# A minibinder against a TFIIS-type domain-containing protein

A phenylalanine sits on a loop of the target, just after two consecutive threonines, and offers its ring to a helix of the binder. The target is a TFIIS-type domain-containing protein from an Acidobacteriota bacterium, and its partner is a 79-residue minibinder. Every structure and binding outcome here is computed, and none is measured.

Target sequence: MYNFAAMPTEVEQLRDLARAFWAGREIRCPRHPAVKMTGEFVQTTFADHIFLTCPRGKETISIPQRPKQMEFYPQAVEGFVENMNRGDAILCYRCQSPLEVNTQENALTGVASYTFTCVRCLSWGEWAGRPEEAKIGKDAT

Starting binder sequence: SEEARRELRELQAVVRELKKYLRNVTLTLYNAGGELVSYTLEDLEAIDPEGPEFDELYHDILVAKEVAEQILERARRAQ

The binder's third helix covers that phenylalanine, Phe46, along with target Thr44, Thr45 and Phe51. Its first strand runs beside target Thr60 and Ser62, and its second pairs with target Phe4 and Ala6. Each design makes substitutions in the reference, the best binder so far, and is compared with it.

## 1. Tyr58Ala

Binder Tyr58, in the third helix, has no steady contact with the target. Reducing it to alanine is predicted to be neutral. Alanine makes no contact either, suggesting that the ring contributes little to recognition. The starting design remains the reference.

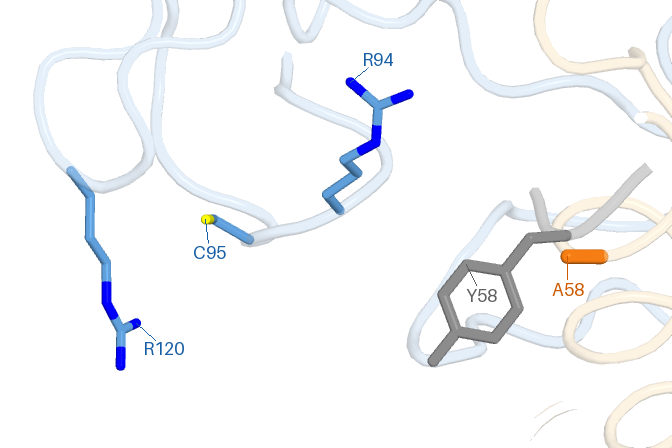
Tyr58Ala, with the old side chain gray, the new one orange, and target Arg94, Cys95 and Arg120 blue. Throughout, dashed lines are the polar contacts of just the one model drawn; some don't hold up in repeat predictions, and the text doesn't count them.

## 2. Glu53Pro

Glu53 lies in a binder loop and grazes target Met1 and Tyr2. Proline is predicted to be tolerated, without gain, and is not kept. It still brushes Tyr2, so this peripheral position appears not to need a charge.

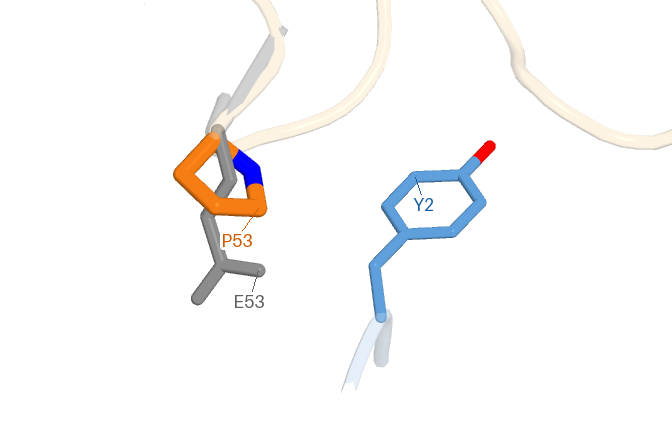
Glu53Pro beside target Tyr2, with the old binder laid onto the new pose.

## 3. Gly33Arg

Gly33, in the loop between the binder's strands, makes no lasting target contact. The arginine variant is a better predicted binder and becomes the reference. Arg33 also stays clear of the target, so the contacts do not explain the gain.

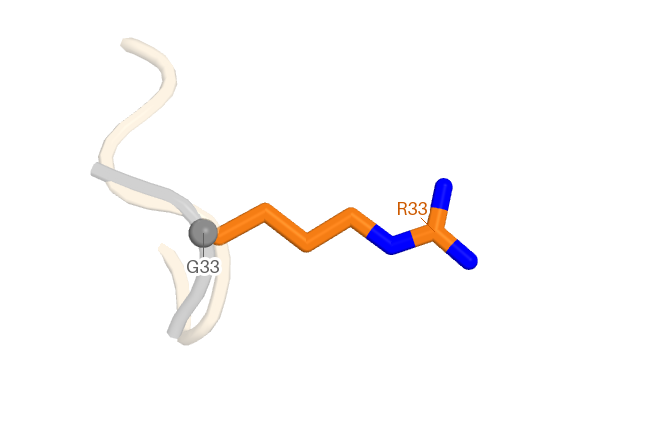
Gly33Arg, with no target residue close enough to be drawn.

## 4. Thr26Ile and Gly34Ser

Binder Thr26 pairs its backbone with target Thr60 and Ser62, while Gly34, in the second strand, skims target Arg66. The design is predicted to bind far worse and is dropped. No reliable arrangement of the complex emerges. Isoleucine may disturb the strand pairing, or serine may restrict a backbone that needs glycine's flexibility, but the two effects cannot be separated.

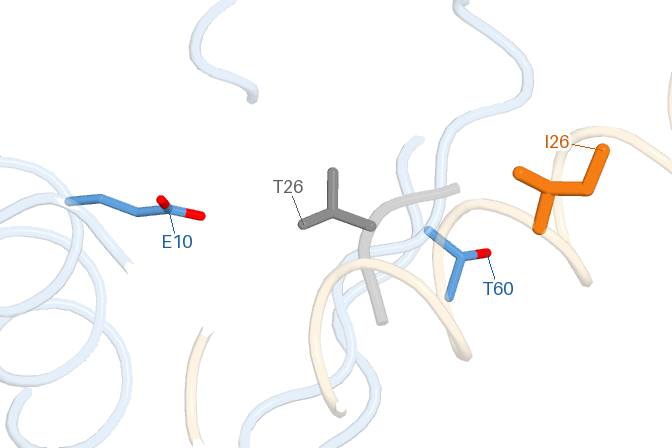
Thr26Ile near target Glu10 and Thr60, with the variant laid onto the earlier pose.

## 5. Thr28Gln

Thr28, in the binder's first strand, rests against target Leu14 and Pro64 and shares a backbone hydrogen bond with Ser62. Glutamine is computed to be unfavorable and is not kept. It retains the packing and hydrogen bonds to target Glu10, but backbone bonds to target Lys58, Thr60 and Ser62 are lost. Accommodating the longer side chain probably loosens the paired strands.

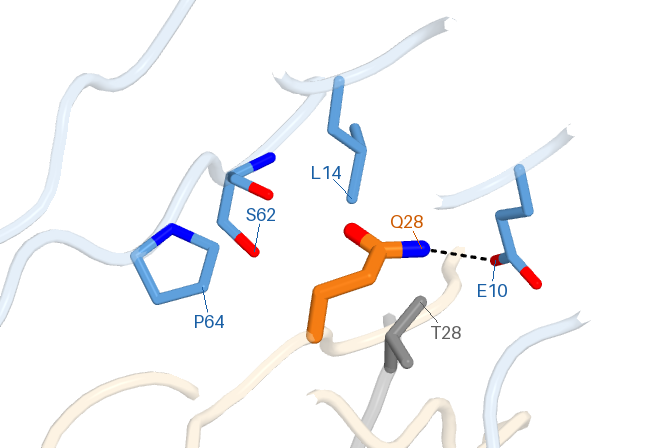
Thr28Gln among target Glu10, Leu14, Ser62 and Pro64.

## 6. Thr28Val and Tyr39Phe

Binder Thr28 touches target Leu14 and Pro64, and Tyr39, in the second strand, meets target Phe4. Together the substitutions are predicted to be neutral, leaving the reference unchanged. Both new residues keep that packing, although the backbone bond from position 28 to target Ser62 disappears. Each preserves the old shape while giving up a hydroxyl, which suggests that shape matters more here.

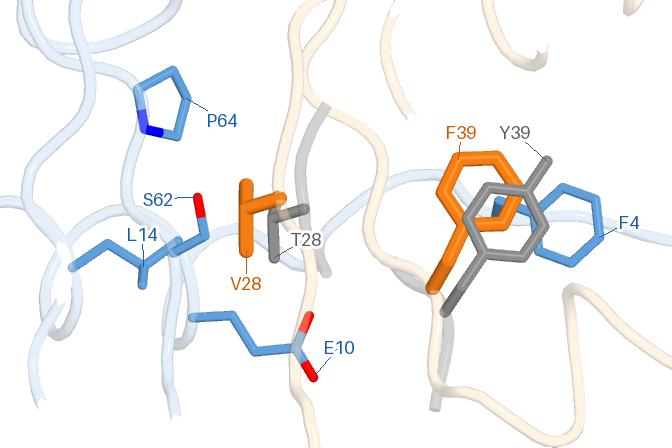
Thr28Val and Tyr39Phe with target Phe4, Glu10, Leu14, Ser62 and Pro64.

## 7. Glu66Gln and Arg74Tyr

On the binder's third helix, Glu66 lies against target Thr44 and hydrogen bonds to both the side chain and backbone of Thr45. Binder Arg74 forms a salt bridge with target Glu40 and covers Val42 and Phe51. The pair is predicted to be severely damaging and is discarded. The model finds no dependable pose. Losing either the carboxylate, a strong hydrogen bond acceptor, or the salt bridge could be responsible.

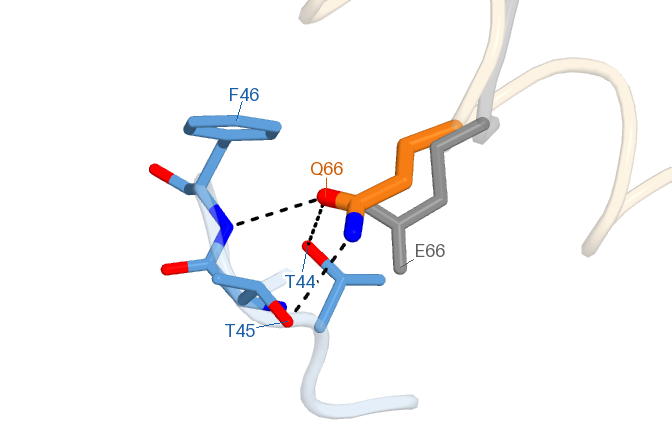
Glu66Gln with target Thr44, Thr45 and Phe46.

## 8. Glu66Leu

Binder Glu66, the partner of target Thr44 and Thr45, now changes alone. The result is a poorer predicted binder, so glutamate stays. Leucine leaves the threonines for target Phe46, while binder Leu62 loses contact with that ring. The new hydrophobic contact apparently cannot repay the lost hydrogen bonds.

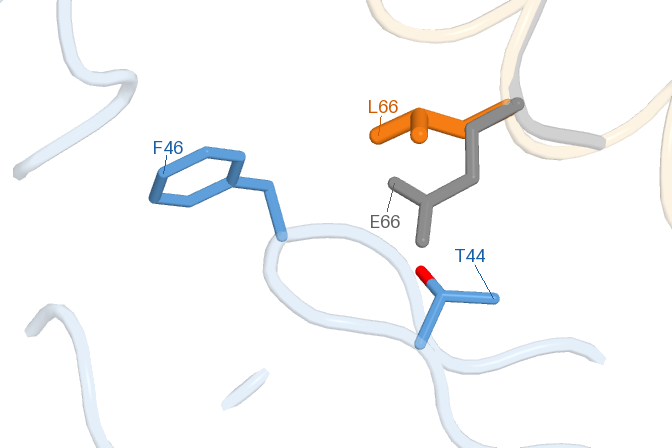
Glu66Leu near target Thr44 and Phe46, with the old binder laid onto the new pose.

## 9. Leu27Ile and Gln70Lys

Binder Leu27, in the first strand, lightly touches target Ser62, and Gln70, in the third helix, leans on target Phe51. This combination is predicted to be beneficial, and both substitutions join Arg33 in the reference.

Ile27 remains marginal to the interface, whereas Lys70 spans target Thr44 and Phe51. Binder Asn24 also gains a hydrogen bond to target Glu59. Lysine's long aliphatic stem may cover this surface more fully, and β-branched isoleucine generally suits a strand, but neither can be credited alone.

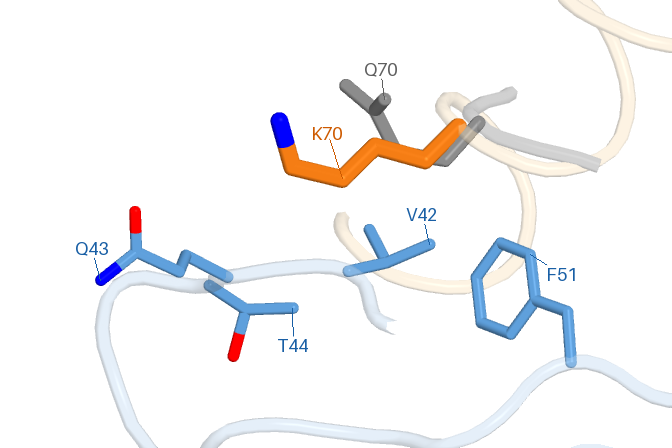
Gln70Lys with target Val42, Gln43, Thr44 and Phe51.

## 10. Leu36Lys

Leu36, in the binder's second strand, bonds to the backbone of target Ala6 and nestles against Ala6, Val11 and Pro64. Lysine is predicted to be tolerated but is not adopted. It only grazes Pro64, and neighboring binder residues lose their hold on target Phe4. The absence of a penalty suggests that this edge of the interface is forgiving.

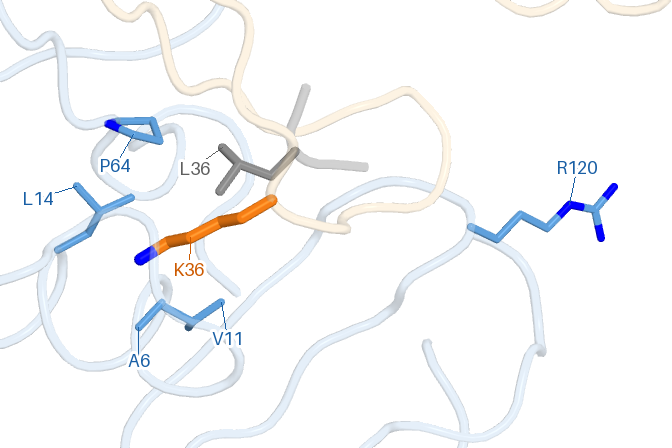
Leu36Lys with target Ala6, Val11, Leu14, Pro64 and Arg120.

## 11. Leu62Tyr

Binder Leu62 sits against target Phe46 from the third helix. With tyrosine, the design is predicted to bind about equally well, and the reference stands. Tyr62 has no persistent target contact, so this position's share of the Phe46 packing seems dispensable.

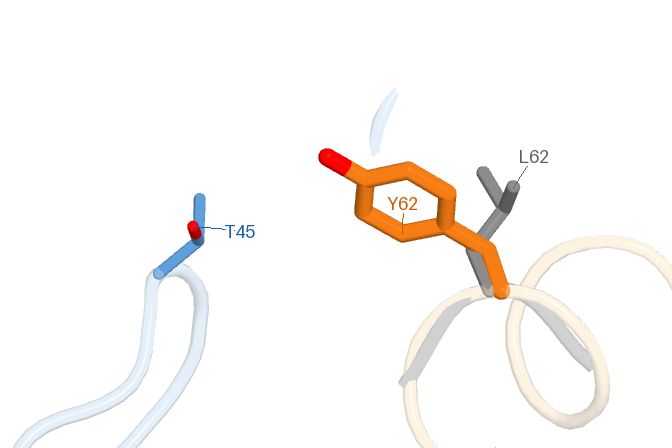
Leu62Tyr near target Thr45, with the old binder laid onto the new pose.

## 12. Asn24Ser and Leu29Phe

Both positions belong to the binder's first strand. Asn24 hydrogen bonds to target Glu59 and pairs its backbone with Thr60, while Leu29 just reaches target Pro64. The net effect is computed to be neutral, and the reference is unchanged. Ser24 gives up Glu59 and pairs with both target Lys58 and Thr60. Phe29 merely brushes target His49 and Pro64. The substitutions could be individually silent or could cancel.

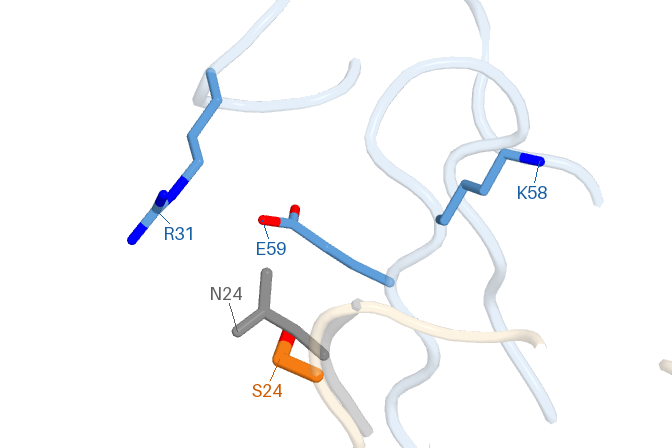
Asn24Ser with target Arg31, Lys58 and Glu59.

## 13. Leu29Arg and Asp43Gly

Binder Leu29 grazes target Pro64, and Asp43, in the second helix, rests on target Phe4. Changing both is predicted to be deleterious, and neither is kept. Arg29 still grazes Pro64, but Gly43 and binder Val37 lose Phe4. Since design 10 sheds Phe4 contacts without penalty, the cause may lie within the binder: glycine tends to destabilize helices, and arginine may fit poorly in place of leucine.

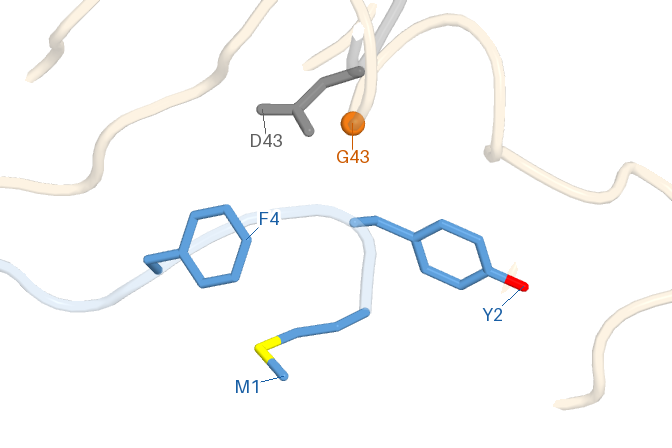
Asp43Gly beside target Met1, Tyr2 and Phe4.

## 14. Asn24Ser

Binder Asn24, which engages target Glu59 and the backbone of Thr60, is replaced on its own. Serine is predicted to be advantageous and enters the reference. It again exchanges the Glu59 contact for a backbone bond to target Lys58 while keeping Thr60. The smaller side chain may let the strands pair more closely. By comparison, Leu29Phe appears to offset this benefit in design 12.

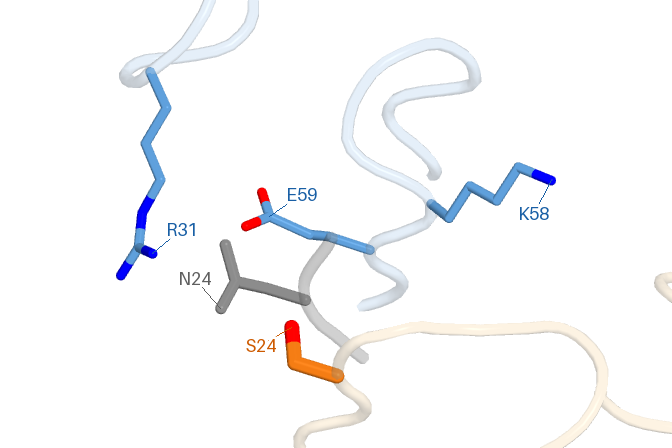
Asn24Ser near target Arg31, Lys58 and Glu59.

## 15. Leu62Ile

Binder Leu62, which contacts target Phe46, is exchanged for its isomer. The substitution is predicted to be neutral and is not carried forward. Isoleucine meets the same ring, consistent with the permissive position suggested by tyrosine.

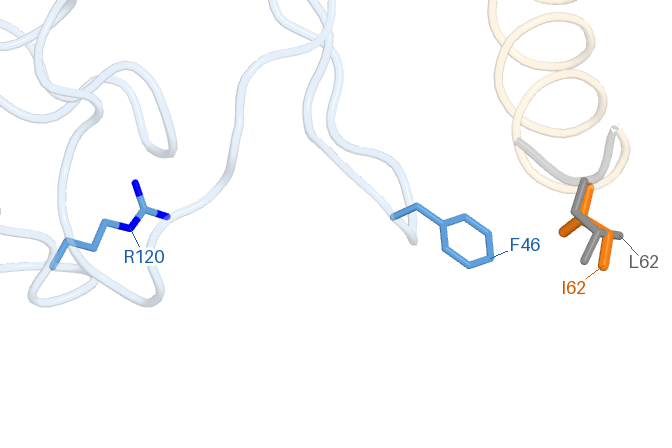
Leu62Ile with target Phe46 and Arg120.

## 16. Glu66His and Lys70Ile

Binder Glu66 hydrogen bonds to target Thr45, and Lys70, one helical turn away, stretches across target Val42, Thr44 and Phe51. This design is a far poorer predicted binder and is set aside. His66 keeps the Thr45 bonds and adds target Phe46, while Ile70 loses Val42. Elsewhere, binder Arg74 also loses Val42, and Ser24 its bond to target Lys58. These modest shifts hardly explain so large a drop. The loss of two charged side chains may contribute.

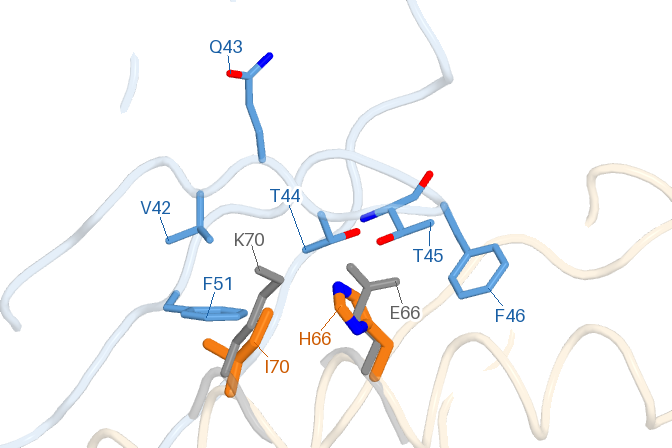
Glu66His and Lys70Ile with target Val42, Gln43, Thr44, Thr45, Phe46 and Phe51.

## The final design and what the target wants

Design 14 is the best of the series. It carries Asn24Ser, Leu27Ile, Gly33Arg and Gln70Lys, has a confidently modelled interface, and is predicted to bind far better than the start.

Final binder sequence: SEEARRELRELQAVVRELKKYLRSVTITLYNARGELVSYTLEDLEAIDPEGPEFDELYHDILVAKEVAEKILERARRAQ

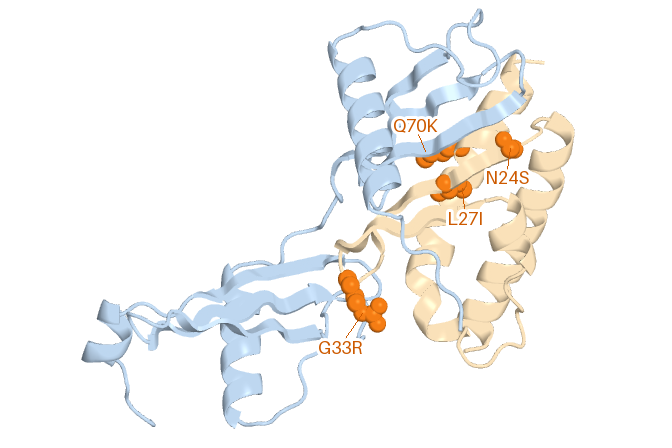
The final complex, with the target pale blue, the binder pale orange, and side chains that differ from the start as orange spheres.

The predictions favor a binder strand paired with the backbone of target Lys58, Thr60 and Ser62, with serine at binder position 24 and a compact threonine or valine at 28. Along the third helix they favor Glu66 as a hydrogen bond acceptor for target Thr45, and the long side chains of Lys70 and Arg74 over target Val42 and Phe51, with the arginine reaching target Glu40. The gain with binder Lys70 is seen only alongside Ile27, and Arg33 helps without evident contact. Binder positions 36, 53, 58 and 62 accept the substitutions tried.

The predictions argue against glutamine at binder position 28 and leucine at 66, each of which gains a contact at the expense of existing hydrogen bonds. They also counsel keeping binder Thr26, Leu29, Gly34, Asp43 and Arg74, although that evidence comes only from paired substitutions.